Reshaping a minibinder against a bacterial aldoketomutase

The starting design was a minibinder of 74 residues that lay against a bacterial aldoketomutase, using two of its helices to cover a largely helical patch of the enzyme.

The target sequence was: MKYLHTMVRITNIEDSLRFYRDGLGLEEVRRSENEKGRYTLIFLRAPGDEGGEVELTYNWDPETYGGGRNFGHLAYRVKDIYALCAHLQGMGVTINRPPRDGHMAFVRSPDGISIELIQDGRLDPQEPWASMPNTGSW

The starting binder sequence was: QREFEFESGNPYARRLFRYAYAFYQQAKRFARANGMSEEDAEAYARRALRNFARNNPEFDEEDVESFLRWLESQ

The predicted pose of the binder on its target:
């Protein structure tokens, strides 16, 4: 058995790629369209990873999606959580749970998908994160 | 850098300077790690700091512009 991907639905391709590709630094590995089904699939993966894809499903007809309580989050190990959170916040992404101790942070996609960021290795606490309150839910 | 800190004297202003400087350096570190030139990383980090201030109610836009003016004079 081999894990392949987790699928999430999206409402806007450009907004999602701005978040997942430009924000998180994921790479697009393949894309397809289905005219009969009226959807687009986009598969993203962390650079240098051999698996663990996220599948973005864009239904061409407008929809509204709810998260529910059951599903939790996607998680990525990151090289520099402070630099990444500065980048994300500089793009206008809300840092729902800031990396106050340099270990972990939470953000949400444009469609509300919870993303956990986990620092690879150890960092000392740094501002502005060490004093930053939580915002919203994650 | 020292002139901005000295002229402030206010503990809250010193905290804001430290926040702005730390955020600016973290954003610039991200830009460098992603292959930006020093000139492009500088422009990116300044833009990121302005956006950060707009989304952080404790971070006054006037304080950010004062910090950026100070940074340009260095």
């Amino acid at each position: 058995m081999k894990y392949l991907h987790t699928m999430v639905r999206i409402t806007n391709i450009e907004d999602s790629l701005r978040f997942y590709r430009d924000g998180l630094g994921l790479e697009e590995v393949r894309r397809s369209e289905n005219e009969k089904g009226r959807y687009t699939l986009i598969f993203l993966r962390a650079p240098g990873d051999e698996g663990g894809e996220v599948e973005l499903t864009y239904n061409w007809d407008p929809e509204t999606y709810g998260g529910g309580r059951n599903f939790g989050h996607l998680a990525y190990r990151v090289k520099d959580i402070y630099a990444l959170c500065a980048h994300l916040q500089g793009m206008g992404v809300t840092i729902n749970r800031p990396p106050r101790d340099g270990h972990m942070a939470f953000v949400r996609s444009p469609d509300g998908i919870s993303i956990e960021l986990i620092q690879d290795g150890r960092l000392d606490p740094q501002e502005p994160w060490a004093s930053m309150p939580n915002t919203g839910s994650w | 850098q020292r002139e901005f800190e000295f002229e402030s004297g206010n503990p809250y202003a010193r905290r804001l300077f430290r926040y702005a400087y730390a955020f600016y350096q973290q954003a610039k570190r991200f830009a460098r790690a992603n292959g930006m030139s020093e000139e492009d990383a500088e422009a990116y980090a300044r833009r990121a700091l302005r956006n950060f201030a707009r989304n952080n109610p404790e971070f006054d836009e006037e304080d950010v512009e004062s910090f950026l003016r100070w940074l340009e004079s260095q």

The binder's first helix supplied most of the contacts. Its Phe23 packed among Ala86, Gln89, Pro128 and Trp129 of the target, and its Phe30 lay on Ala83, Leu84 and His87. Between them, the binder's Gln26 hydrogen-bonded to a stretch of the target running from Gln126 to Trp129. Tyr19 of the binder formed hydrogen bonds to the target's Glu127 and Ser131, and Arg29 paired with the target's Asp80. From the second helix, Tyr44 hydrogen-bonded to the target's His87 and Asn51 to the backbone of its Gly90, while Phe52 rested on its Gln89, Pro128 and Met132.

All structures and effects described here came from computation, and none was measured in an experiment. Each mutant carried one swap and was compared with the template, the best design up to that point, which was initially the starting design.

With leucine in place of Arg15, in the binder's first helix, predicted affinity fell sharply. Neither side chain made steady contact with the target, so the contacts did not explain the loss.

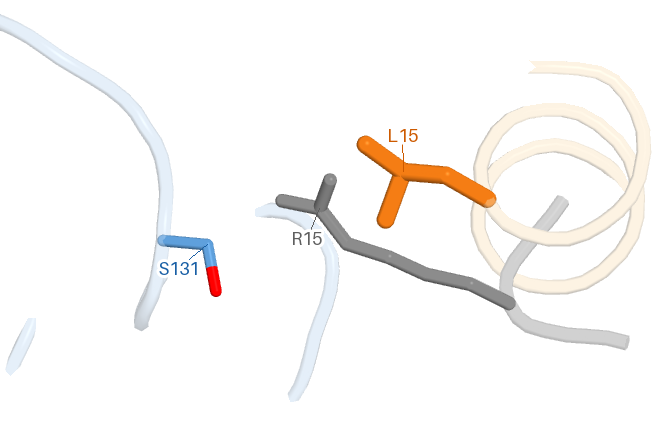
Leucine in place of the binder's Arg15 near the target's Ser131, with the old side chain in gray, the new one in orange and target residues in blue. Throughout, dashed lines are the polar contacts of just the one model drawn; the discussion ignores those that don't recur across predictions.

Histidine in place of Phe23 caused a steep fall in predicted affinity. The phenylalanine had bridged two parts of the target, Ala86 and Gln89 on one side and Pro128 and Trp129 on the other, whereas the mutant could not be placed reliably at all. Histidine is aromatic but smaller and more polar, and it probably made a poor partner for these mostly nonpolar surfaces.

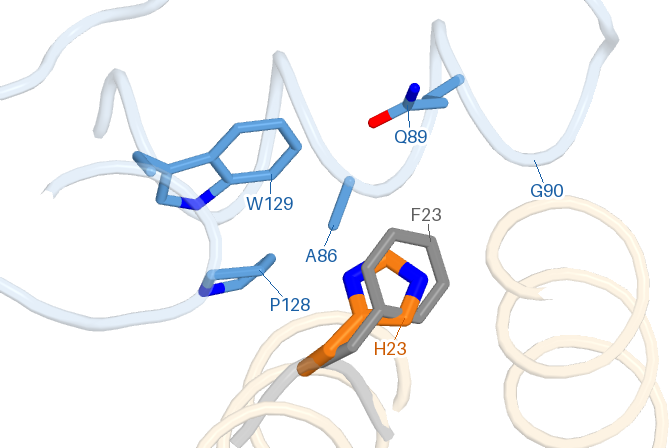
Histidine in place of Phe23, laid onto the template's pose, with the target's Ala86, Gln89, Pro128 and Trp129.

The next mutant had isoleucine in place of Phe30, two turns along the same helix, and its predicted affinity was far lower. The ring had covered the target's Ala83, Leu84 and His87, and without it the binder's position became uncertain. Isoleucine is hydrophobic too, but its short, branched shape may have been unable to span that surface.

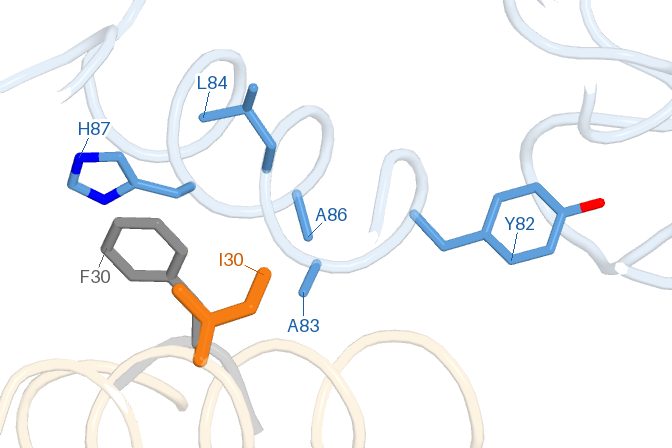
Isoleucine in place of Phe30, laid onto the template's pose, with the target's Ala83, Leu84 and His87.

Predicted affinity also dropped heavily with isoleucine in place of Phe23. No dependable arrangement of the complex emerged to succeed the ring's packing on the target's Ala86, Gln89, Pro128 and Trp129. Since a polar ring and a nonpolar branch had both failed, the site appeared to need the right shape as well as hydrophobicity.

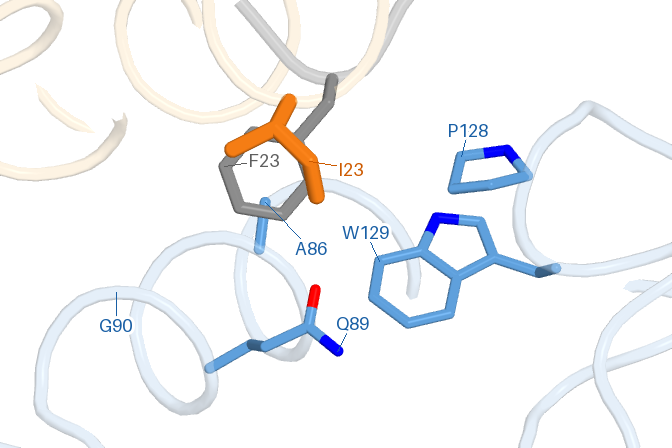
Isoleucine in place of Phe23, with the target's Ala86, Gln89, Pro128 and Trp129.

Tyrosine in place of Phe30 left predicted affinity about the same. It preserved the packing on the target's Ala83, Leu84 and His87 and added a hydrogen bond to His87. A new hydrogen bond need not bring a net gain, because both partners must give up bonds to water to form it. The template kept its phenylalanine.

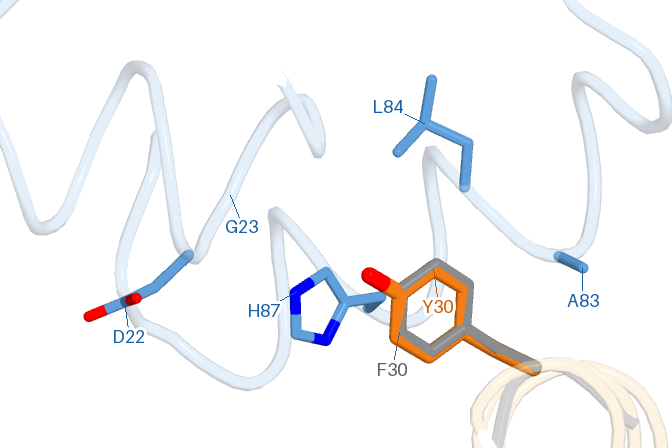
Tyrosine in place of Phe30, with the target's Ala83, Leu84 and His87.

For methionine in place of Phe30, the fall in predicted affinity was large. The mutant had no well-defined position on the target, where the phenylalanine had lain across Ala83, Leu84 and His87. Methionine has more reach than isoleucine, but it is flexible and lacks a flat face. Together, the three swaps suggested that this patch favored a rigid aromatic ring.

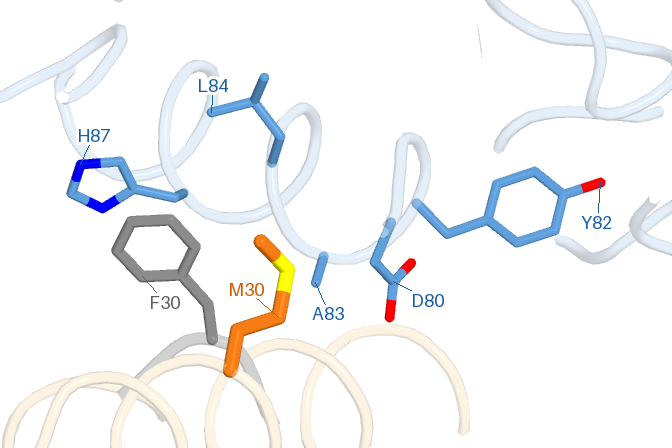
Methionine in place of Phe30, laid onto the template's pose, with the target's Ala83, Leu84 and His87.

Glycine in place of Ala22, in the first helix, raised predicted affinity. The alanine had only grazed the target's Glu127, and the glycine lightly touched both Glu127 and Pro128. Glycine usually destabilizes a helix, but removing the methyl group may have let this one settle closer to the target, although so small a change in contacts could not establish that. This mutant became the template.

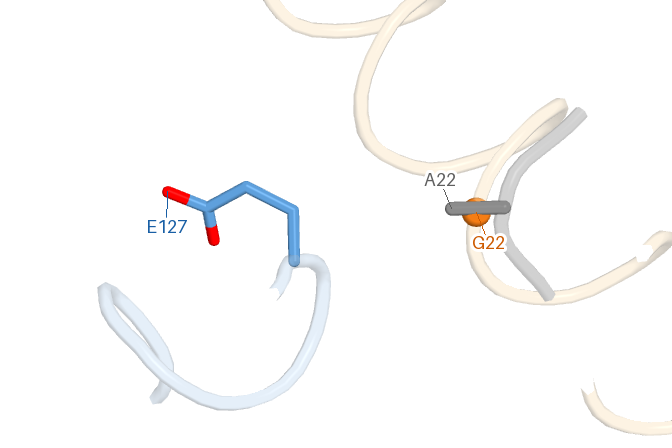
Glycine in place of Ala22, with the target's Glu127.

With alanine in place of Gln26, one turn further on, predicted affinity rose again. The glutamine had packed on the target's Tyr82 and hydrogen-bonded to Gln126, Trp129 and the backbone of Glu127. Alanine gave up all those bonds and simply packed on Tyr82 and Trp129. A small, helix-favoring side chain plausibly fitted these aromatic residues better than a long polar one that had to shed water and be held still. The template now carried both Gly22 and Ala26.

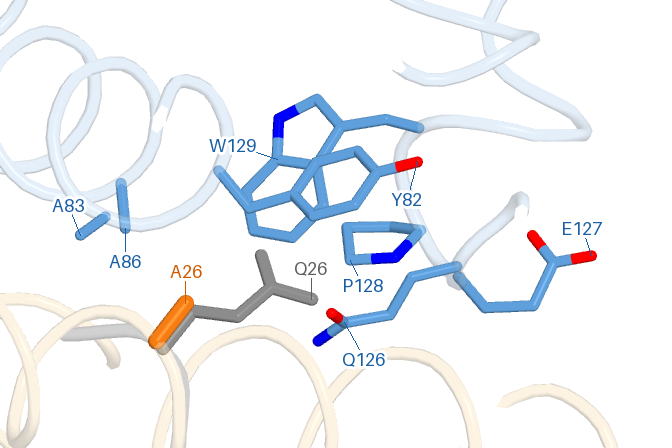
Alanine in place of Gln26, with the target's Tyr82, Gln126, Glu127 and Trp129.

Alanine in place of Glu39, in the second helix, made little difference to predicted affinity. Neither residue engaged the target. Elsewhere, the binder's Tyr19 regained a hydrogen bond to the target's Ser131 that the current template lacked, but this brought no evident benefit, and the swap was not kept.

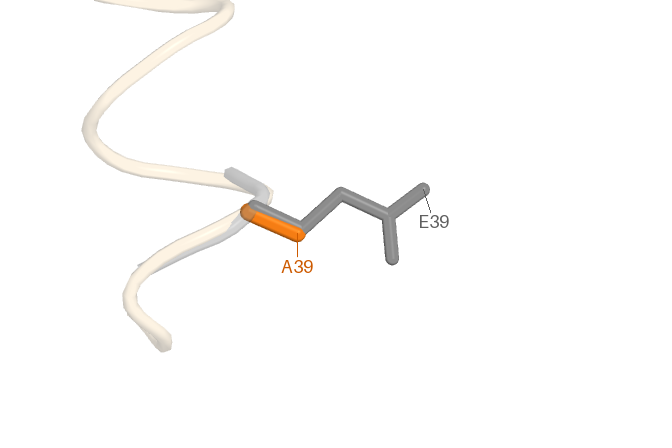
Alanine in place of Glu39, with no target residue close enough to be drawn.

When lysine stood in place of Ala48, also in the second helix, predicted affinity fell a long way. The alanine had just brushed the target's Gly90, and the lysine packed against it. More contact was thus no advantage. A long, charged side chain may have crowded a place where the two proteins came close.

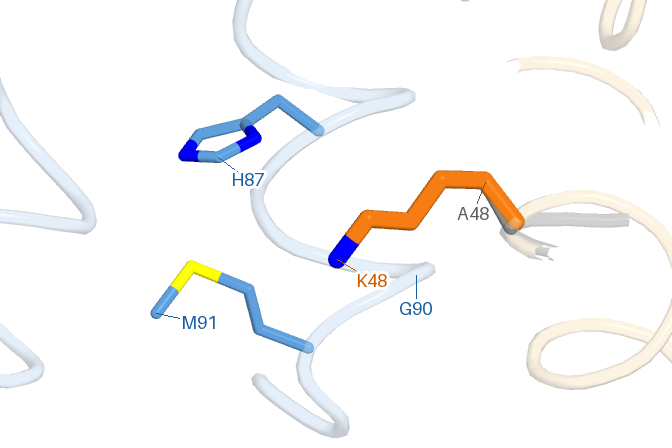
Lysine in place of Ala48, with the target's His87, Gly90 and Met91.

Asparagine in place of Arg29, in the first helix, held predicted affinity roughly level. The salt bridge to the target's Asp80 disappeared, leaving only glancing contact with Asp80 and Ala83. The bridge therefore seemed to contribute little, as is common for charge pairs that water can reach. Arginine stayed in the template.

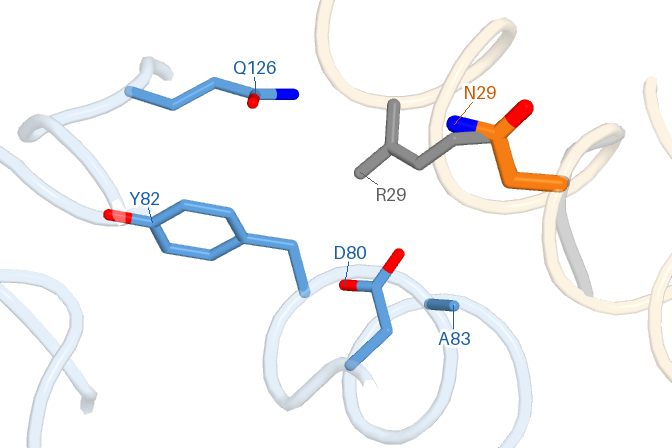
Asparagine in place of Arg29, with the target's Asp80 and Ala83.

Predicted affinity hardly moved with serine in place of Asn51. From the second helix, both side chains packed on the target's Gly90 and hydrogen-bonded to its backbone. Either small hydrogen-bond donor could apparently do this job, and the template was left as it was.

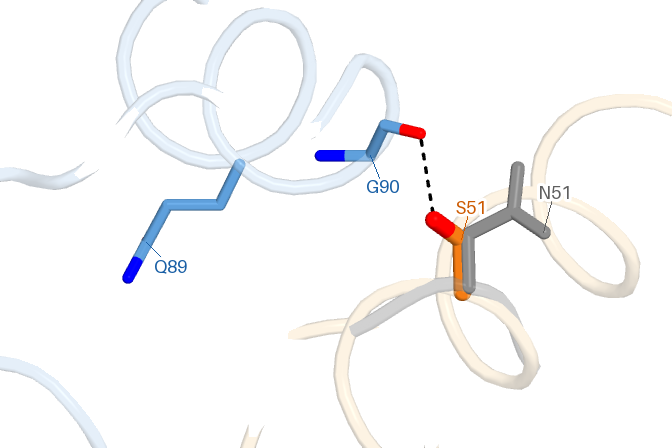
Serine in place of Asn51, with the target's Gln89 and Gly90.

Serine in place of Asn10 produced no appreciable change in predicted affinity. This residue sat in a binder loop and had no lasting contact with the target before or after, consistent with a neutral exchange of small polar side chains. The swap was not carried forward.

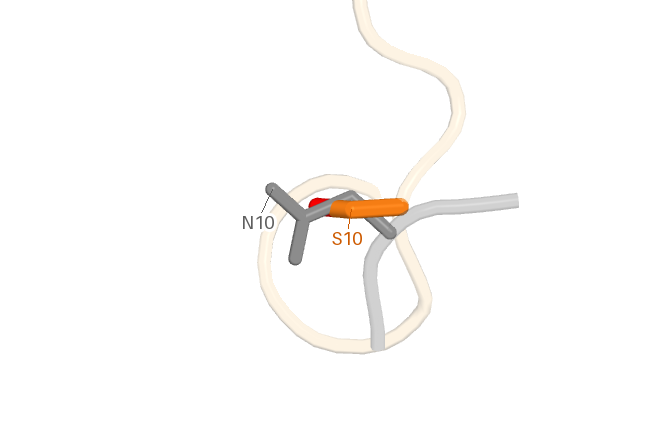
Serine in place of Asn10, with no target residue within drawing range.

A mutant with tyrosine in place of Phe52 roughly matched the template in predicted affinity. In this template the phenylalanine packed only on the target's Gln89, and tyrosine did the same, so its hydroxyl group seemed to be accommodated without being used. The hydrogen bond from the binder's Tyr19 to the target's Ser131 also reappeared, again with no clear gain. Phenylalanine was retained.

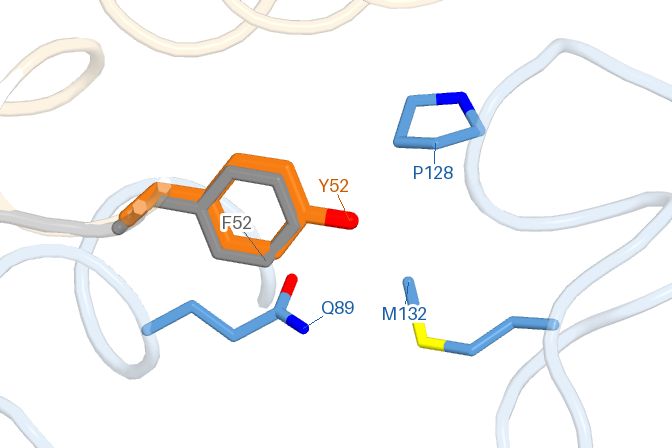
Tyrosine in place of Phe52, with the target's Gln89, Pro128 and Met132.

Threonine in place of Tyr44 lowered predicted affinity. The tyrosine had reached from the second helix to hydrogen-bond with the target's His87, whereas threonine made no steady contact. Both carry a hydroxyl group, but that of threonine was presumably too close to the backbone to cross the gap. Its weaker preference for helices may also have mattered.

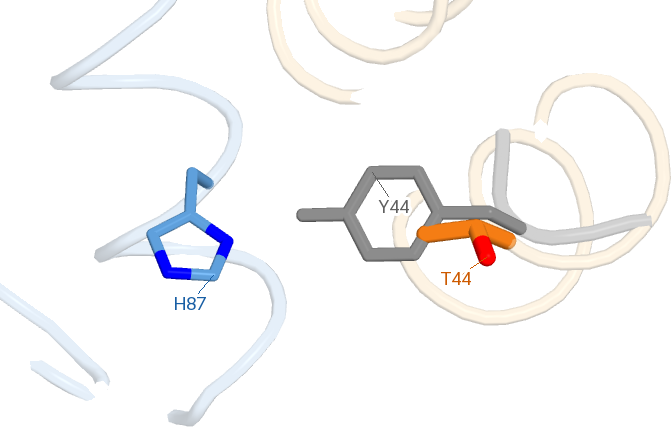
Threonine in place of Tyr44, with the target's His87.

With tyrosine in place of Arg29, predicted affinity fell steeply. The arginine had paired with the target's Asp80, but the mutant could not be positioned with any certainty. Loss of the salt bridge was an unlikely sole cause, since asparagine had lost it harmlessly. More probably, the bulky, rigid ring fitted badly at this part of the interface.

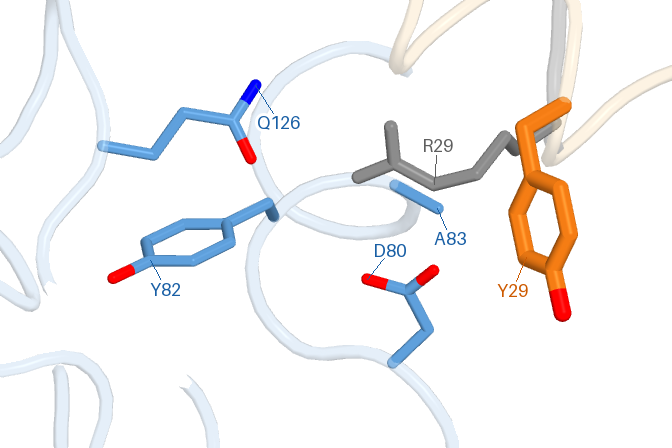
Tyrosine in place of Arg29, laid onto the template's pose, with the target's Asp80, Tyr82, Ala83 and Gln126.

Tryptophan in place of Phe23 brought a large loss of predicted affinity. Where phenylalanine had nestled among the target's Ala86, Gln89, Pro128 and Trp129, the mutant found no reliable fit. The double ring was probably too big, which suggested that the site limited size as well as shape and polarity.

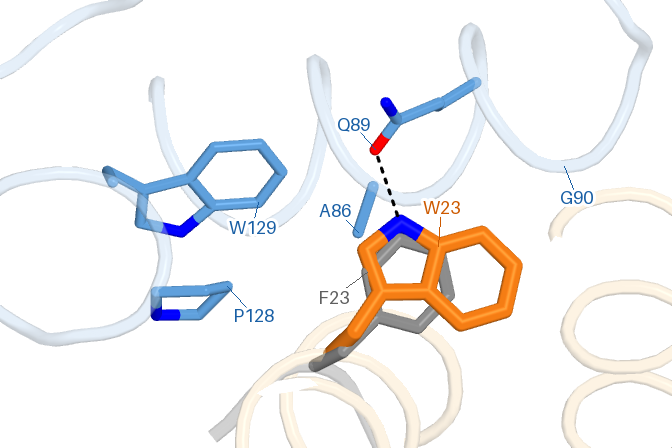
Tryptophan in place of Phe23, with the target's Ala86, Gln89, Pro128 and Trp129.

Isoleucine in place of Phe23 was then tried on the template containing Gly22 and Ala26, and predicted affinity once more fell far. This time the contacts could be read. Isoleucine still packed on the target's Pro128 and Trp129 but had lost Ala86 and Gln89. It covered only one side of the site, supporting the idea that the phenylalanine was valuable because it spanned both.

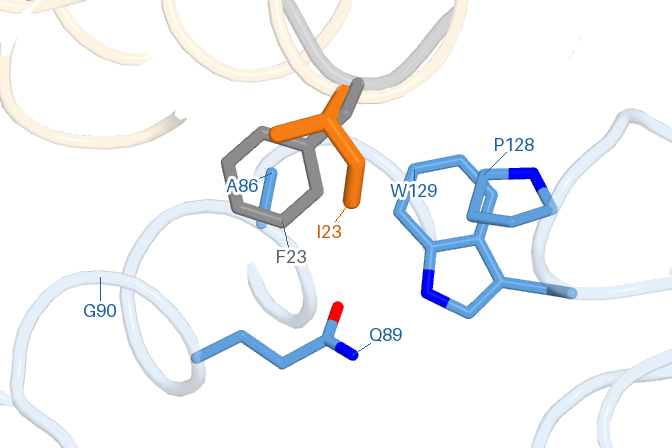
Isoleucine in place of Phe23 on the later template, with the target's Ala86, Gln89, Pro128 and Trp129.

Glutamine in place of Asn55, in the second helix, left predicted affinity essentially unchanged. Both amides merely skimmed the target's Gln89 and Gly92, so the extra length apparently found nothing more to hold. The template kept its asparagine.

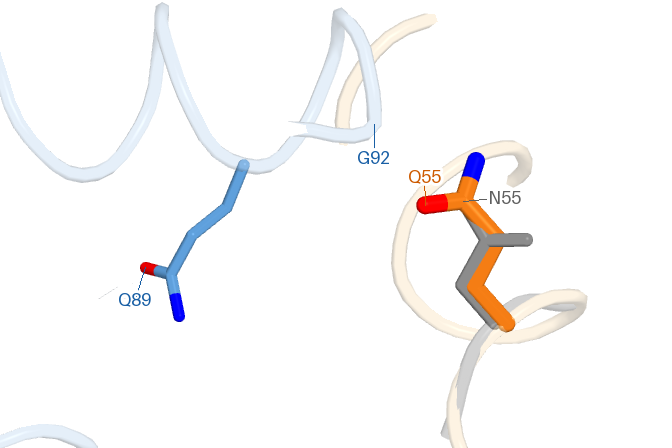
Glutamine in place of Asn55, with the target's Gln89 and Gly92.

The best design overall was the template with glycine in place of Ala22 and alanine in place of Gln26. Its predicted affinity was far above that of the starting design, and its interface was modelled with confidence. The backbone of its Gly22 hydrogen-bonded to the target's Gln126, a former partner of the binder's Gln26, and its Tyr19 packed on the target's Pro128 and Ser131.

The final binder sequence was: QREFEFESGNPYARRLFRYAYGFYQAAKRFARANGMSEEDAEAYARRALRNFARNNPEFDEEDVESFLRWLESQ

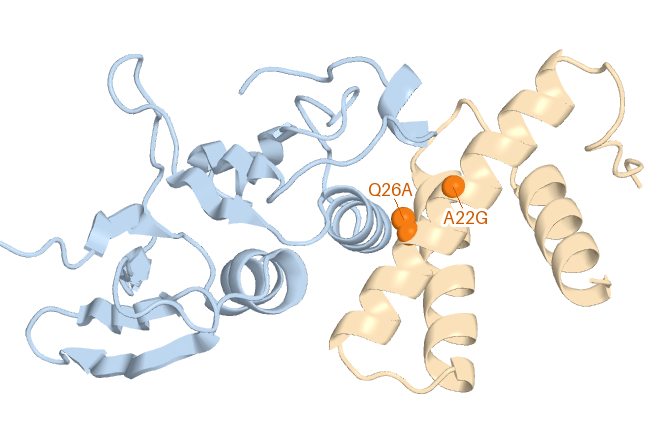
The whole final complex, with the target in pale blue, the binder in pale orange and the side chains that differ from the start as orange spheres.

Taken together, the predictions favored an interface carried by two aromatic rings on the binder's first helix. Position 23 needed phenylalanine, alone among the residues tried, to span the target's Ala86, Gln89, Pro128 and Trp129. Position 30 needed phenylalanine or tyrosine to lie on Ala83, Leu84 and His87. Near these rings, small residues were preferred: glycine at 22, beside the target's Gln126 to Pro128, and alanine at 26, against its Tyr82 and Trp129. On the second helix, the predictions favored tyrosine at 44 to reach the target's His87 and alanine at 48 beside Gly90. They accepted asparagine or serine at 51 and phenylalanine or tyrosine at 52, and they allowed arginine or asparagine at 29, so the salt bridge appeared optional.

The swaps to avoid, on these predictions, were aliphatic side chains at 23 or 30, histidine or tryptophan at 23, tyrosine at 29, threonine at 44, lysine at 48 and, for reasons the contacts did not reveal, leucine at 15. In the models, this target rewarded well-fitted rings and small neighboring residues more than additional side-chain hydrogen bonds.